Minibinder variants against a polyketide cyclase/dehydrase/lipid transport protein

The target was a polyketide cyclase/dehydrase/lipid transport protein from Actinomycetes.

Target sequence: MTGVAPLPGAERGPHRAAHRTTVDHRSDGRHVVRRTVHAPPEAVWAVLADGWLYTAWVVGASRMRDVEDSWPAVGAKLHHSFGVWPAVLDDETQVVESEPQQLLRLIARGRPAGEAEVVVRLEALGADRTQVSIVEDVASGPGKVVPVAVRQPPIALRNSEALYRLALLAEGRWSGVSPETAENA

Starting binder sequence: MSELIKIIAVFVLESADTIRSFKKRRDDDDDDDDEEDDEAEEEQLETLLKLIALALKLLKRLISSSQ

Predicted complex (target, then binder):
Amino acid sequence: MTGVAPLPGAERGPHRAAHRTTVDHRSDGRHVVRRTVHAPPEAVWAVLADGWLYTAWVVGASRMRDVEDSWPAVGAKLHHSFGVWPAVLDDETQVVESEPQQLLRLIARGRPAGEAEVVVRLEALGADRTQVSIVEDVASGPGKVVPVAVRQPPIALRNSEALYRLALLAEGRWSGVSPETAENA
Amino acid sequence: MSELIKIIAVFVLESADTIRSFKKRRDDDDDDDDEEDDEAEEEQLETLLKLIALALKLLKRLISSSQ
Repeated sequence: MTGVAPLPGAERGPHRAAHRTTVDHRSDGRHVVRRTVHAPPEAVWAVLADGWLYTAWVVGASRMRDVEDSWPAVGAKLHHSFGVWPAVLDDETQVVESEPQQLLRLIARGRPAGEAEVVVRLEALGADRTQVSIVEDVASGPGKVVPVAVRQPPIALRNSEALYRLALLAEGRWSGVSPETAENA
Repeated sequence: MSELIKIIAVFVLESADTIRSFKKRRDDDDDDDDEEDDEAEEEQLETLLKLIALALKLLKRLISSSQ
């Protein structure tokens, strides 16, 4: 007897496109990576505000050693690693700007090309959806000698994956508080 | 010099992880109609692959010269 458990996730059609990331080019050459997240800005922010989740969505980040209690307030720091063993660098990420449910601006100091600035923006798209965008670039260090058109594509692809992971975390928290997902166990 | 080697190696390993995750994401969303989304990230993927190849050549050279 073959037991087949059909149905969940059997949806087809245009909703697949809503899961996709888009990448736009700014006039300064930076790439803006955008994704629609099926959770409200509060749920997305809850993930961003939990510094211990940073390595779960930021591609390349690992080994979270410390999250300052004030995270994500301006000046708060994360102490973690960047890279994949055995090529791992110590990294420190600090909040430069924090507007709850709207914007988080970070400076990461252990990236391969030097210091990187990461700006995550949230825009509500109704009651249960958020457009999240991320722009990242080298803020200082040897990576600045690399032309923007060359350094931005790898950054954007990595951040496309990061927004996918962020969406999974935010949607999971949002589903966990809904009646459907309160059926834990 | 060893810091430069480490930085390039981090780039290569992180990039490989990114490509693996991108392929997994594409497999999870697999459908006949997804060409537009694939094209949206294809430029970035092609550039990343070229940069990985360059980084591997540089890494080989730096490791050889650091003996």

Nothing here was measured: every structure and every effect on binding is a computed prediction.

Variant 1. Lys6→Phe, in the binder's first helix, replaced a lysine that lay against target Leu89. The predicted effect was negative, and the starting sequence remained the working design. The complex could not be modelled reliably. Phenylalanine is a reasonable chemical partner for leucine, so the original contact did not explain the loss.

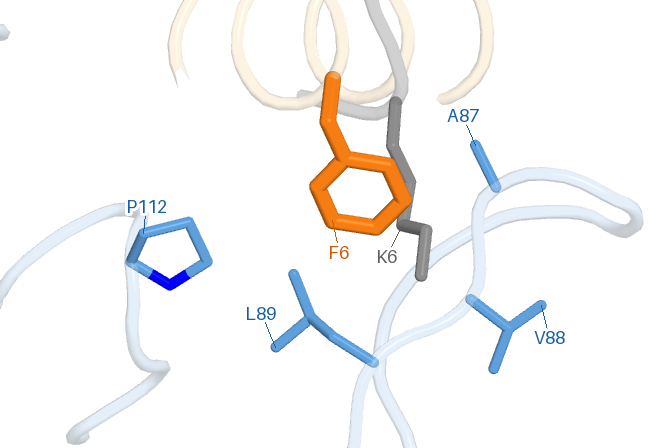
Lys6→Phe near target Ala87, Val88, Leu89 and Pro112, with the old side chain gray, the new one orange and target residues blue, as in all the close-ups. The close-ups each come from a single predicted structure, whose polar contacts are dashed; the description keeps to bonds found in a majority of the models.

Variant 2. Leu13→Ile + Asp33→Leu + Leu45→Ile changed both helices. Binder Leu13 had rested on target Val84 and binder Leu45 on target Leu157, while Asp33 had no consistent partner. The calculation disfavored the combination, and it was dropped. No dependable binding geometry emerged. Isoleucine branches closer to the backbone than leucine and may have fitted less well, but the three effects could not be separated.

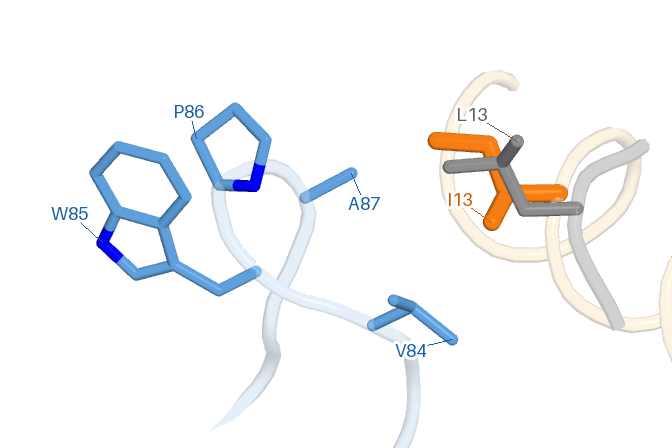
Leu13→Ile beside target Val84, Trp85, Pro86 and Ala87.

Variant 3. Arg25→Leu replaced a first-helix arginine that formed a salt bridge with target Glu161, hydrogen-bonded to Ser160 and leaned on Tyr164, although it also sat near the target's like-charged Arg35. This replacement was expected to hurt, so arginine stayed. The binder's position became uncertain. Leucine is shorter and can form neither polar interaction, which probably cost more than was saved by removing the repulsion.

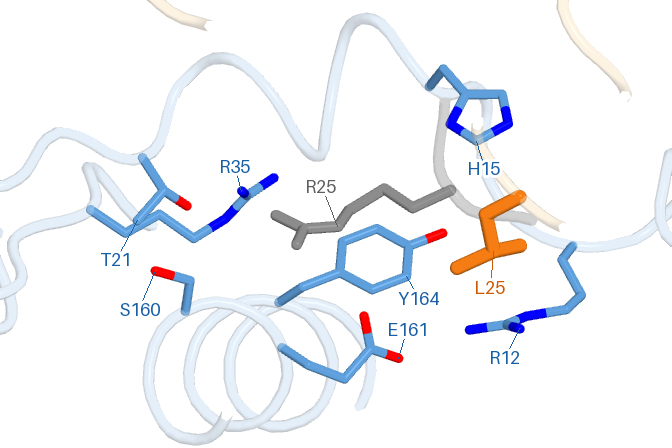
Arg25→Leu among target residues including Arg35, Ser160, Glu161 and Tyr164.

Variant 4. In Ile7→Ser + Asp29→Glu + Thr47→Lys, the old first-helix Ile7 had contacted target Pro112, and the second-helix Thr47 target Pro153. Asp29, in the connecting loop, had only grazed target His19 and Arg20. The variant was inferior by the score and was set aside. It had no trustworthy placement on the target. Proline rings offer nonpolar surface, which a small polar serine or a charged lysine might cover poorly, though neither was tested alone.

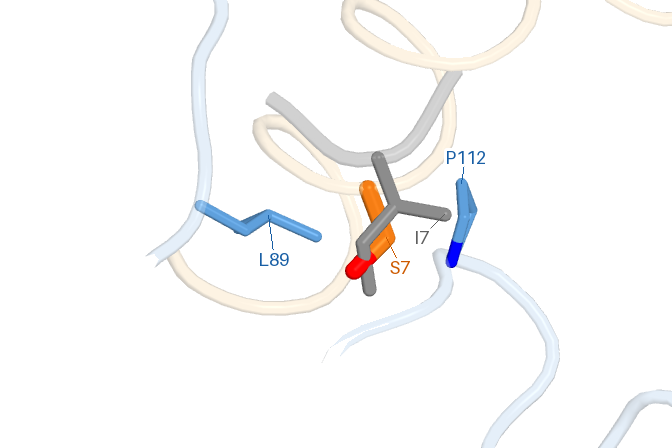
Ile7→Ser with target Leu89 and Pro112.

Variant 5. Leu13→Gly + Glu14→Val + Asp32→Glu altered adjacent residues in the first helix and one in the second. Binder Leu13 had touched target Val84, Glu14 had lain against target Phe82 and Arg158 and formed a salt bridge with the latter, and Asp32 had no regular contact. The result was a predicted gain, and this became the working design. Val14 nestled against target Gly60, Phe82 and Gly83, Gly13 only brushed Val84, and Glu32 remained unengaged. Farther along the helix, binder Glu3, Ile7 and Val10 picked up target Pro112, Ala113 and Val88, respectively, while binder Arg25 lost its hydrogen bond to Ser160. Smaller side chains may have let the helix settle closer to the target's strands. Whichever replacement mattered most, the Arg158 salt bridge was dispensable in this combination.

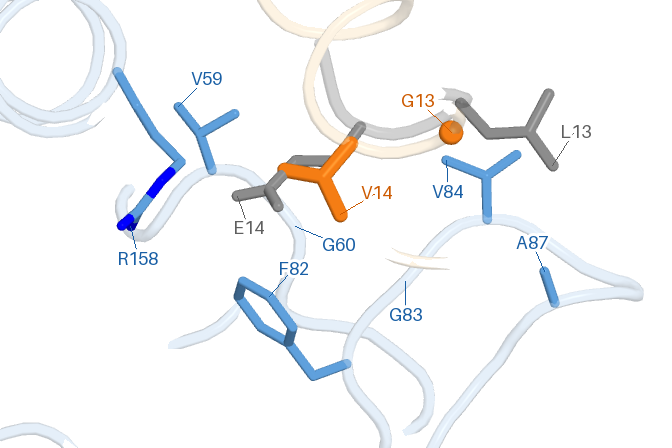
Glu14→Val and Leu13→Gly near target Gly60, Phe82, Gly83, Val84 and Arg158.

Variant 6. Val10→Met + Arg25→Trp + Asp30→Glu involved two interface positions and the loop. Binder Val10 had sat among target Phe82, Ala87, Val88 and Leu89, Arg25 had engaged target Glu161 and Tyr164, and Asp30 had scarcely reached target Arg16. A large predicted loss followed, leaving the working design unchanged. The model gave no firm arrangement of the two chains. Tryptophan could not preserve the Glu161 salt bridge, a plausible cause, while methionine's share was unknown.

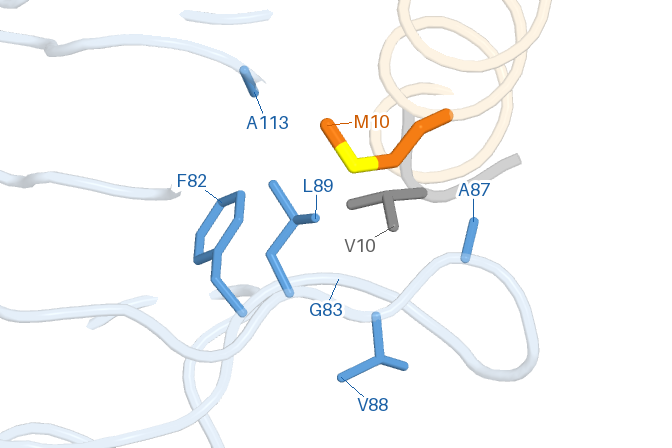
Val10→Met with target residues including Phe82, Ala87, Val88 and Leu89.

Variant 7. Val10→Arg changed only the binder valine facing target Phe82, Ala87, Val88 and Leu89. The calculation strongly disfavored it, and valine was retained. New contacts could not be assigned with confidence. The likely difficulty was placing a long, charged side chain in a nonpolar patch, where it would give up water with little compensation.

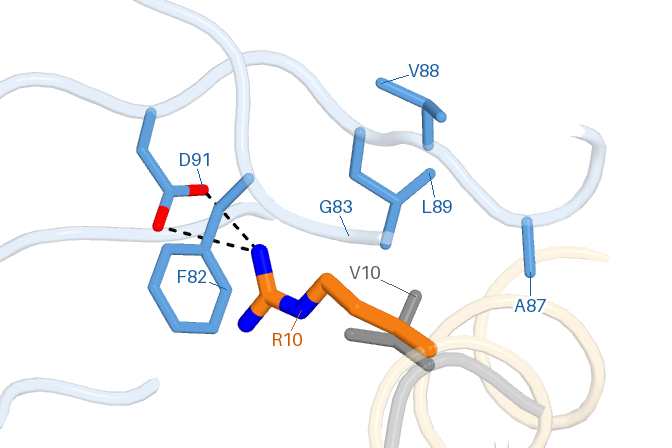
Val10→Arg near target Phe82, Ala87, Val88, Leu89 and Asp91.

Variant 8. Ser21→Thr + Arg25→Leu + Glu36→Tyr included two binder residues one helical turn apart. Ser21 had touched target Glu161 and hydrogen-bonded to Arg165, and Arg25 had paired with Glu161 beside Tyr164. Glu36, in the second helix, had marginal contact with target Arg20. The set was expected to hurt considerably and was not kept. Its binding mode was unresolved. Arg25→Leu had already been unfavorable alone, so the missing salt bridge probably contributed, and little could be concluded about the other replacements.

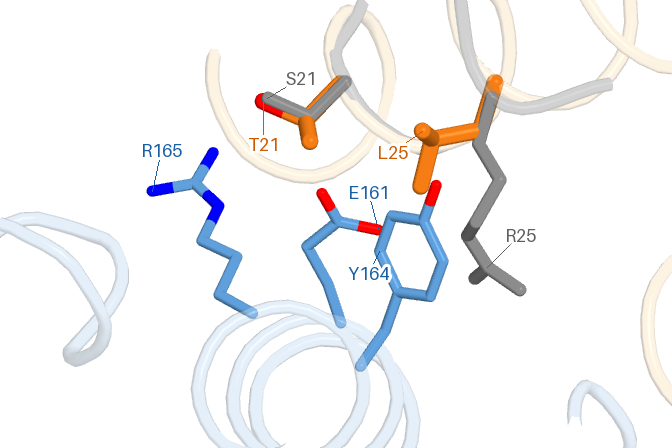
Arg25→Leu and Ser21→Thr, superimposed on the earlier design's pose, with target Glu161, Tyr164 and Arg165.

Variant 9. Val10→Pro replaced the first-helix residue that covered target Phe82, Ala87, Val88 and Leu89. By the score it was far inferior, and the working design stood. No convincing complex was obtained. Although nonpolar, proline lacks the backbone NH needed for helical hydrogen bonding, and it probably distorted the helix where it met the target.

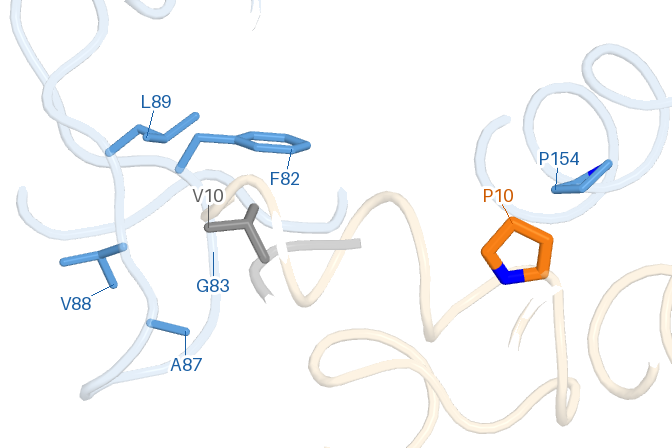
Val10→Pro, overlaid on the earlier design's pose, with target Phe82, Ala87, Val88 and Leu89.

Variant 10. Lys6→Arg + Phe22→Glu + Arg25→Leu spanned the first helix. Binder Lys6 had touched target Leu89 and hydrogen-bonded to the Val88 backbone, Phe22 had rested on target Leu157, and Arg25 had contacted target Glu161 and Tyr164. The predicted effect was strongly negative, and none of the three was carried forward. The binder could not be placed with any certainty. Besides losing the salt bridge again, it had traded an aromatic partner of Leu157 for a carboxylate, and either change could have been costly.

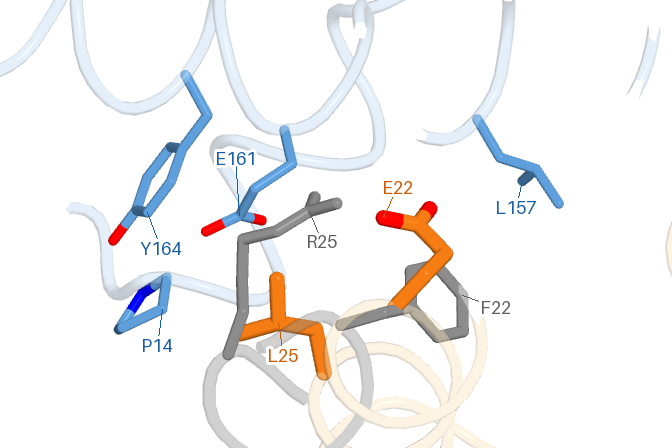
Arg25→Leu and Phe22→Glu with target Leu157, Glu161 and Tyr164.

Variant 11. Glu3→Tyr + Asp17→Glu + Ser21→Ile also lay within the first helix. Binder Glu3 had contacted target Pro112, Asp17 target Val84, and Ser21 target Glu161 and, through a hydrogen bond, Arg165. This gave a predicted loss and was discarded. The binder shifted: Tyr3 met target Pro142, Glu17 stayed on Val84, and Ile21 touched Glu161 but could not hydrogen-bond to Arg165. Binder Lys6 left target Leu89, and Ile7 left Pro112 and Ala113. New contacts from binder Phe11, Glu41 and Gln44 to target Val150, Thr21 and Val23, respectively, apparently did not make up for the lost hydrogen bond and the looser start of the helix.

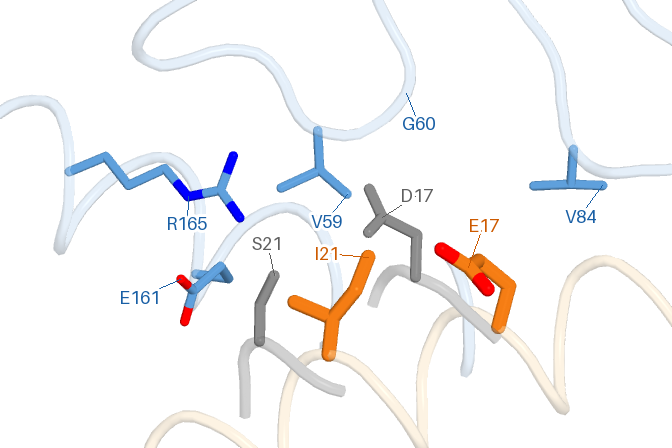
Ser21→Ile and Asp17→Glu near target Val59, Gly60, Val84, Glu161 and Arg165.

Variant 12. Asp17→Gln replaced the first-helix aspartate lying against target Val84. It was expected to help and entered the working design. Gln17 reached target Val59, in another loop. A longer, neutral side chain probably suited these valine-bearing loops better than a short carboxylate, which is costly to shield from water.

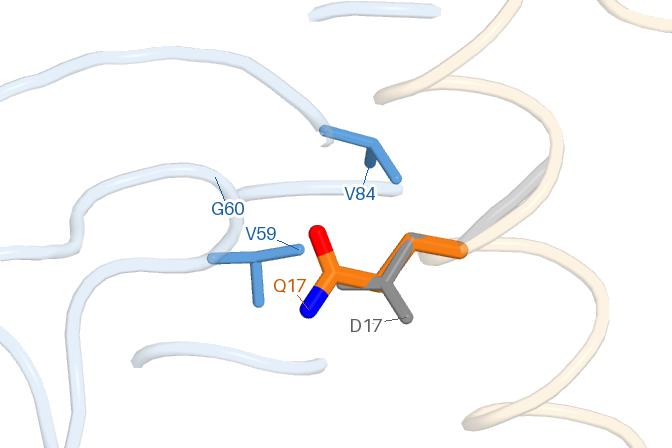
Asp17→Gln beside target Val59, Gly60 and Val84.

Variant 13. Leu48→Thr changed a second-helix leucine that rested on target Pro154. The calculation favored it, and it was carried forward. Thr48 touched both Pro154 and Leu157, and binder Phe11 gained contact with Pro154, while binder Gln17 and Leu45 lost their contacts with Val59 and Leu157, respectively. The smaller threonine may have made room for both binder helices around Pro154, although this mixed exchange of contacts did not clearly explain the gain.

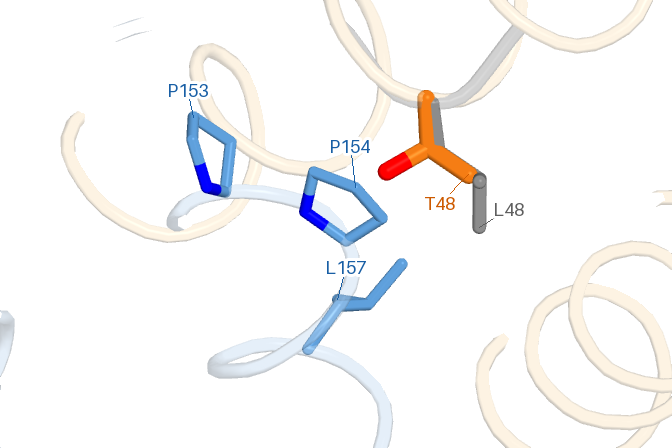
Leu48→Thr against target Pro153, Pro154 and Leu157.

Variant 14. Lys6→Leu + Phe11→Leu + Phe22→Gly replaced three first-helix residues. Binder Lys6 had engaged target Leu89 and the Val88 backbone, Phe11 target Pro154, and Phe22 target Leu157. The variant was markedly inferior by the score, so the working design was kept. Its docking was too uncertain to interpret. Removing both aromatic rings probably reduced coverage of the target helix, and glycine may have weakened the binder's own helix, but no single replacement could be blamed.

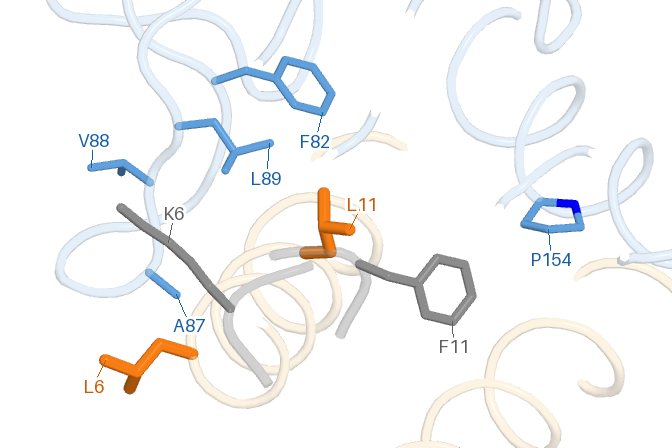
Phe11→Leu and Lys6→Leu, placed on the earlier design's pose, with target Val88, Leu89 and Pro154.

Variant 15. Glu3→Asp + Lys6→Phe + Val10→Leu changed successive turns of the first helix. Binder Glu3 had touched target Pro112, Lys6 had contacted Leu89 and hydrogen-bonded to the Val88 backbone, and Val10 had faced Phe82, Ala87, Val88 and Leu89. The predicted effect was positive, and all three were adopted. Asp3 stayed on Pro112, Phe6 spread across Ala87, Val88, Leu89 and Pro112, and Leu10 lay on Phe82 and Ala87. Binder Ile7 gained target Pro142 and Glu41 gained Thr21, while Val14 lost Gly60. Phe6 and Leu10 appeared to divide the nonpolar patch between them. Since Lys6→Phe alone had been disfavored in the starting sequence, its value probably depended on the accompanying or earlier replacements.

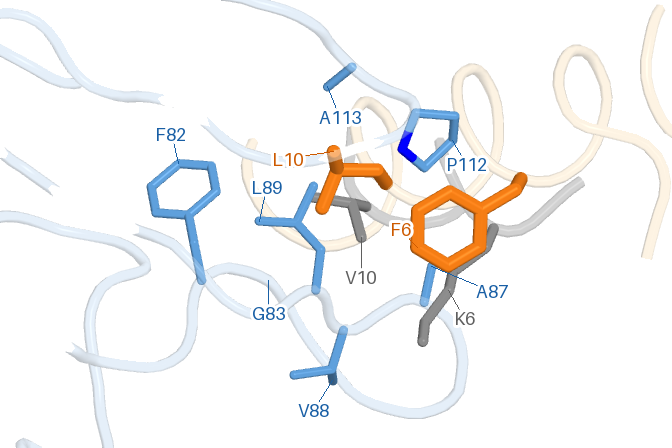
Val10→Leu and Lys6→Phe with target Phe82, Ala87, Val88, Leu89 and Pro112.

Variant 15 was the best design overall, far superior to the start by the score and with a confidently modelled interface. It carried Glu3→Asp + Lys6→Phe + Val10→Leu + Leu13→Gly + Glu14→Val + Asp17→Gln + Asp32→Glu + Leu48→Thr.

Final binder sequence: MSDLIFIIALFVGVSAQTIRSFKKRRDDDDDEDDEEDDEAEEEQLETTLKLIALALKLLKRLISSSQ

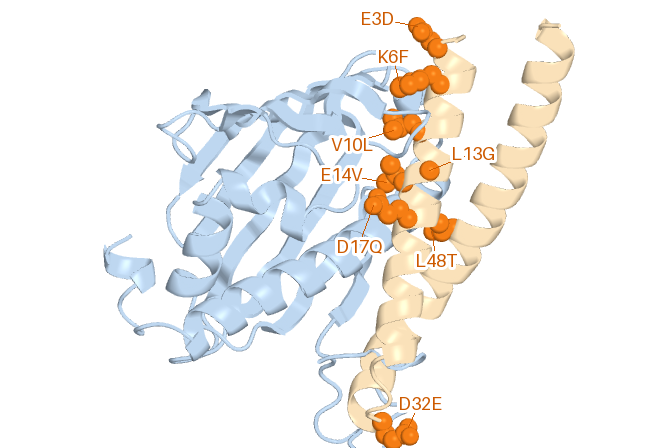
The whole final complex, with the target pale blue, the binder pale orange and side chains differing from the start shown as orange spheres.

The predictions favored nonpolar coverage of the target's strands and neighboring loops: binder Phe6 and Leu10 together over Phe82 and Ala87 through Leu89, Ile7 by Pro112, and a compact Val14 against Phe82 and Gly83. At binder position 17 they preferred neutral glutamine, which in the final model touched target Val59 and Val84 and hydrogen-bonded to the Gly60 backbone.

Along the target helix, the favored design put binder Phe11, Phe22, Leu45 and Leu51 on the nonpolar surface of Val150, Pro154 and Leu157, with threonine preferred to leucine at 48. Farther along it used polar partners, binder Ser21 for target Arg165 and Arg25 for target Glu161. The calculations argued most clearly against arginine or proline at binder position 10 and against giving up Arg25. Variants that replaced Ile7, Phe11, Ser21 or Phe22 were also disfavored, though those positions were changed only in combination.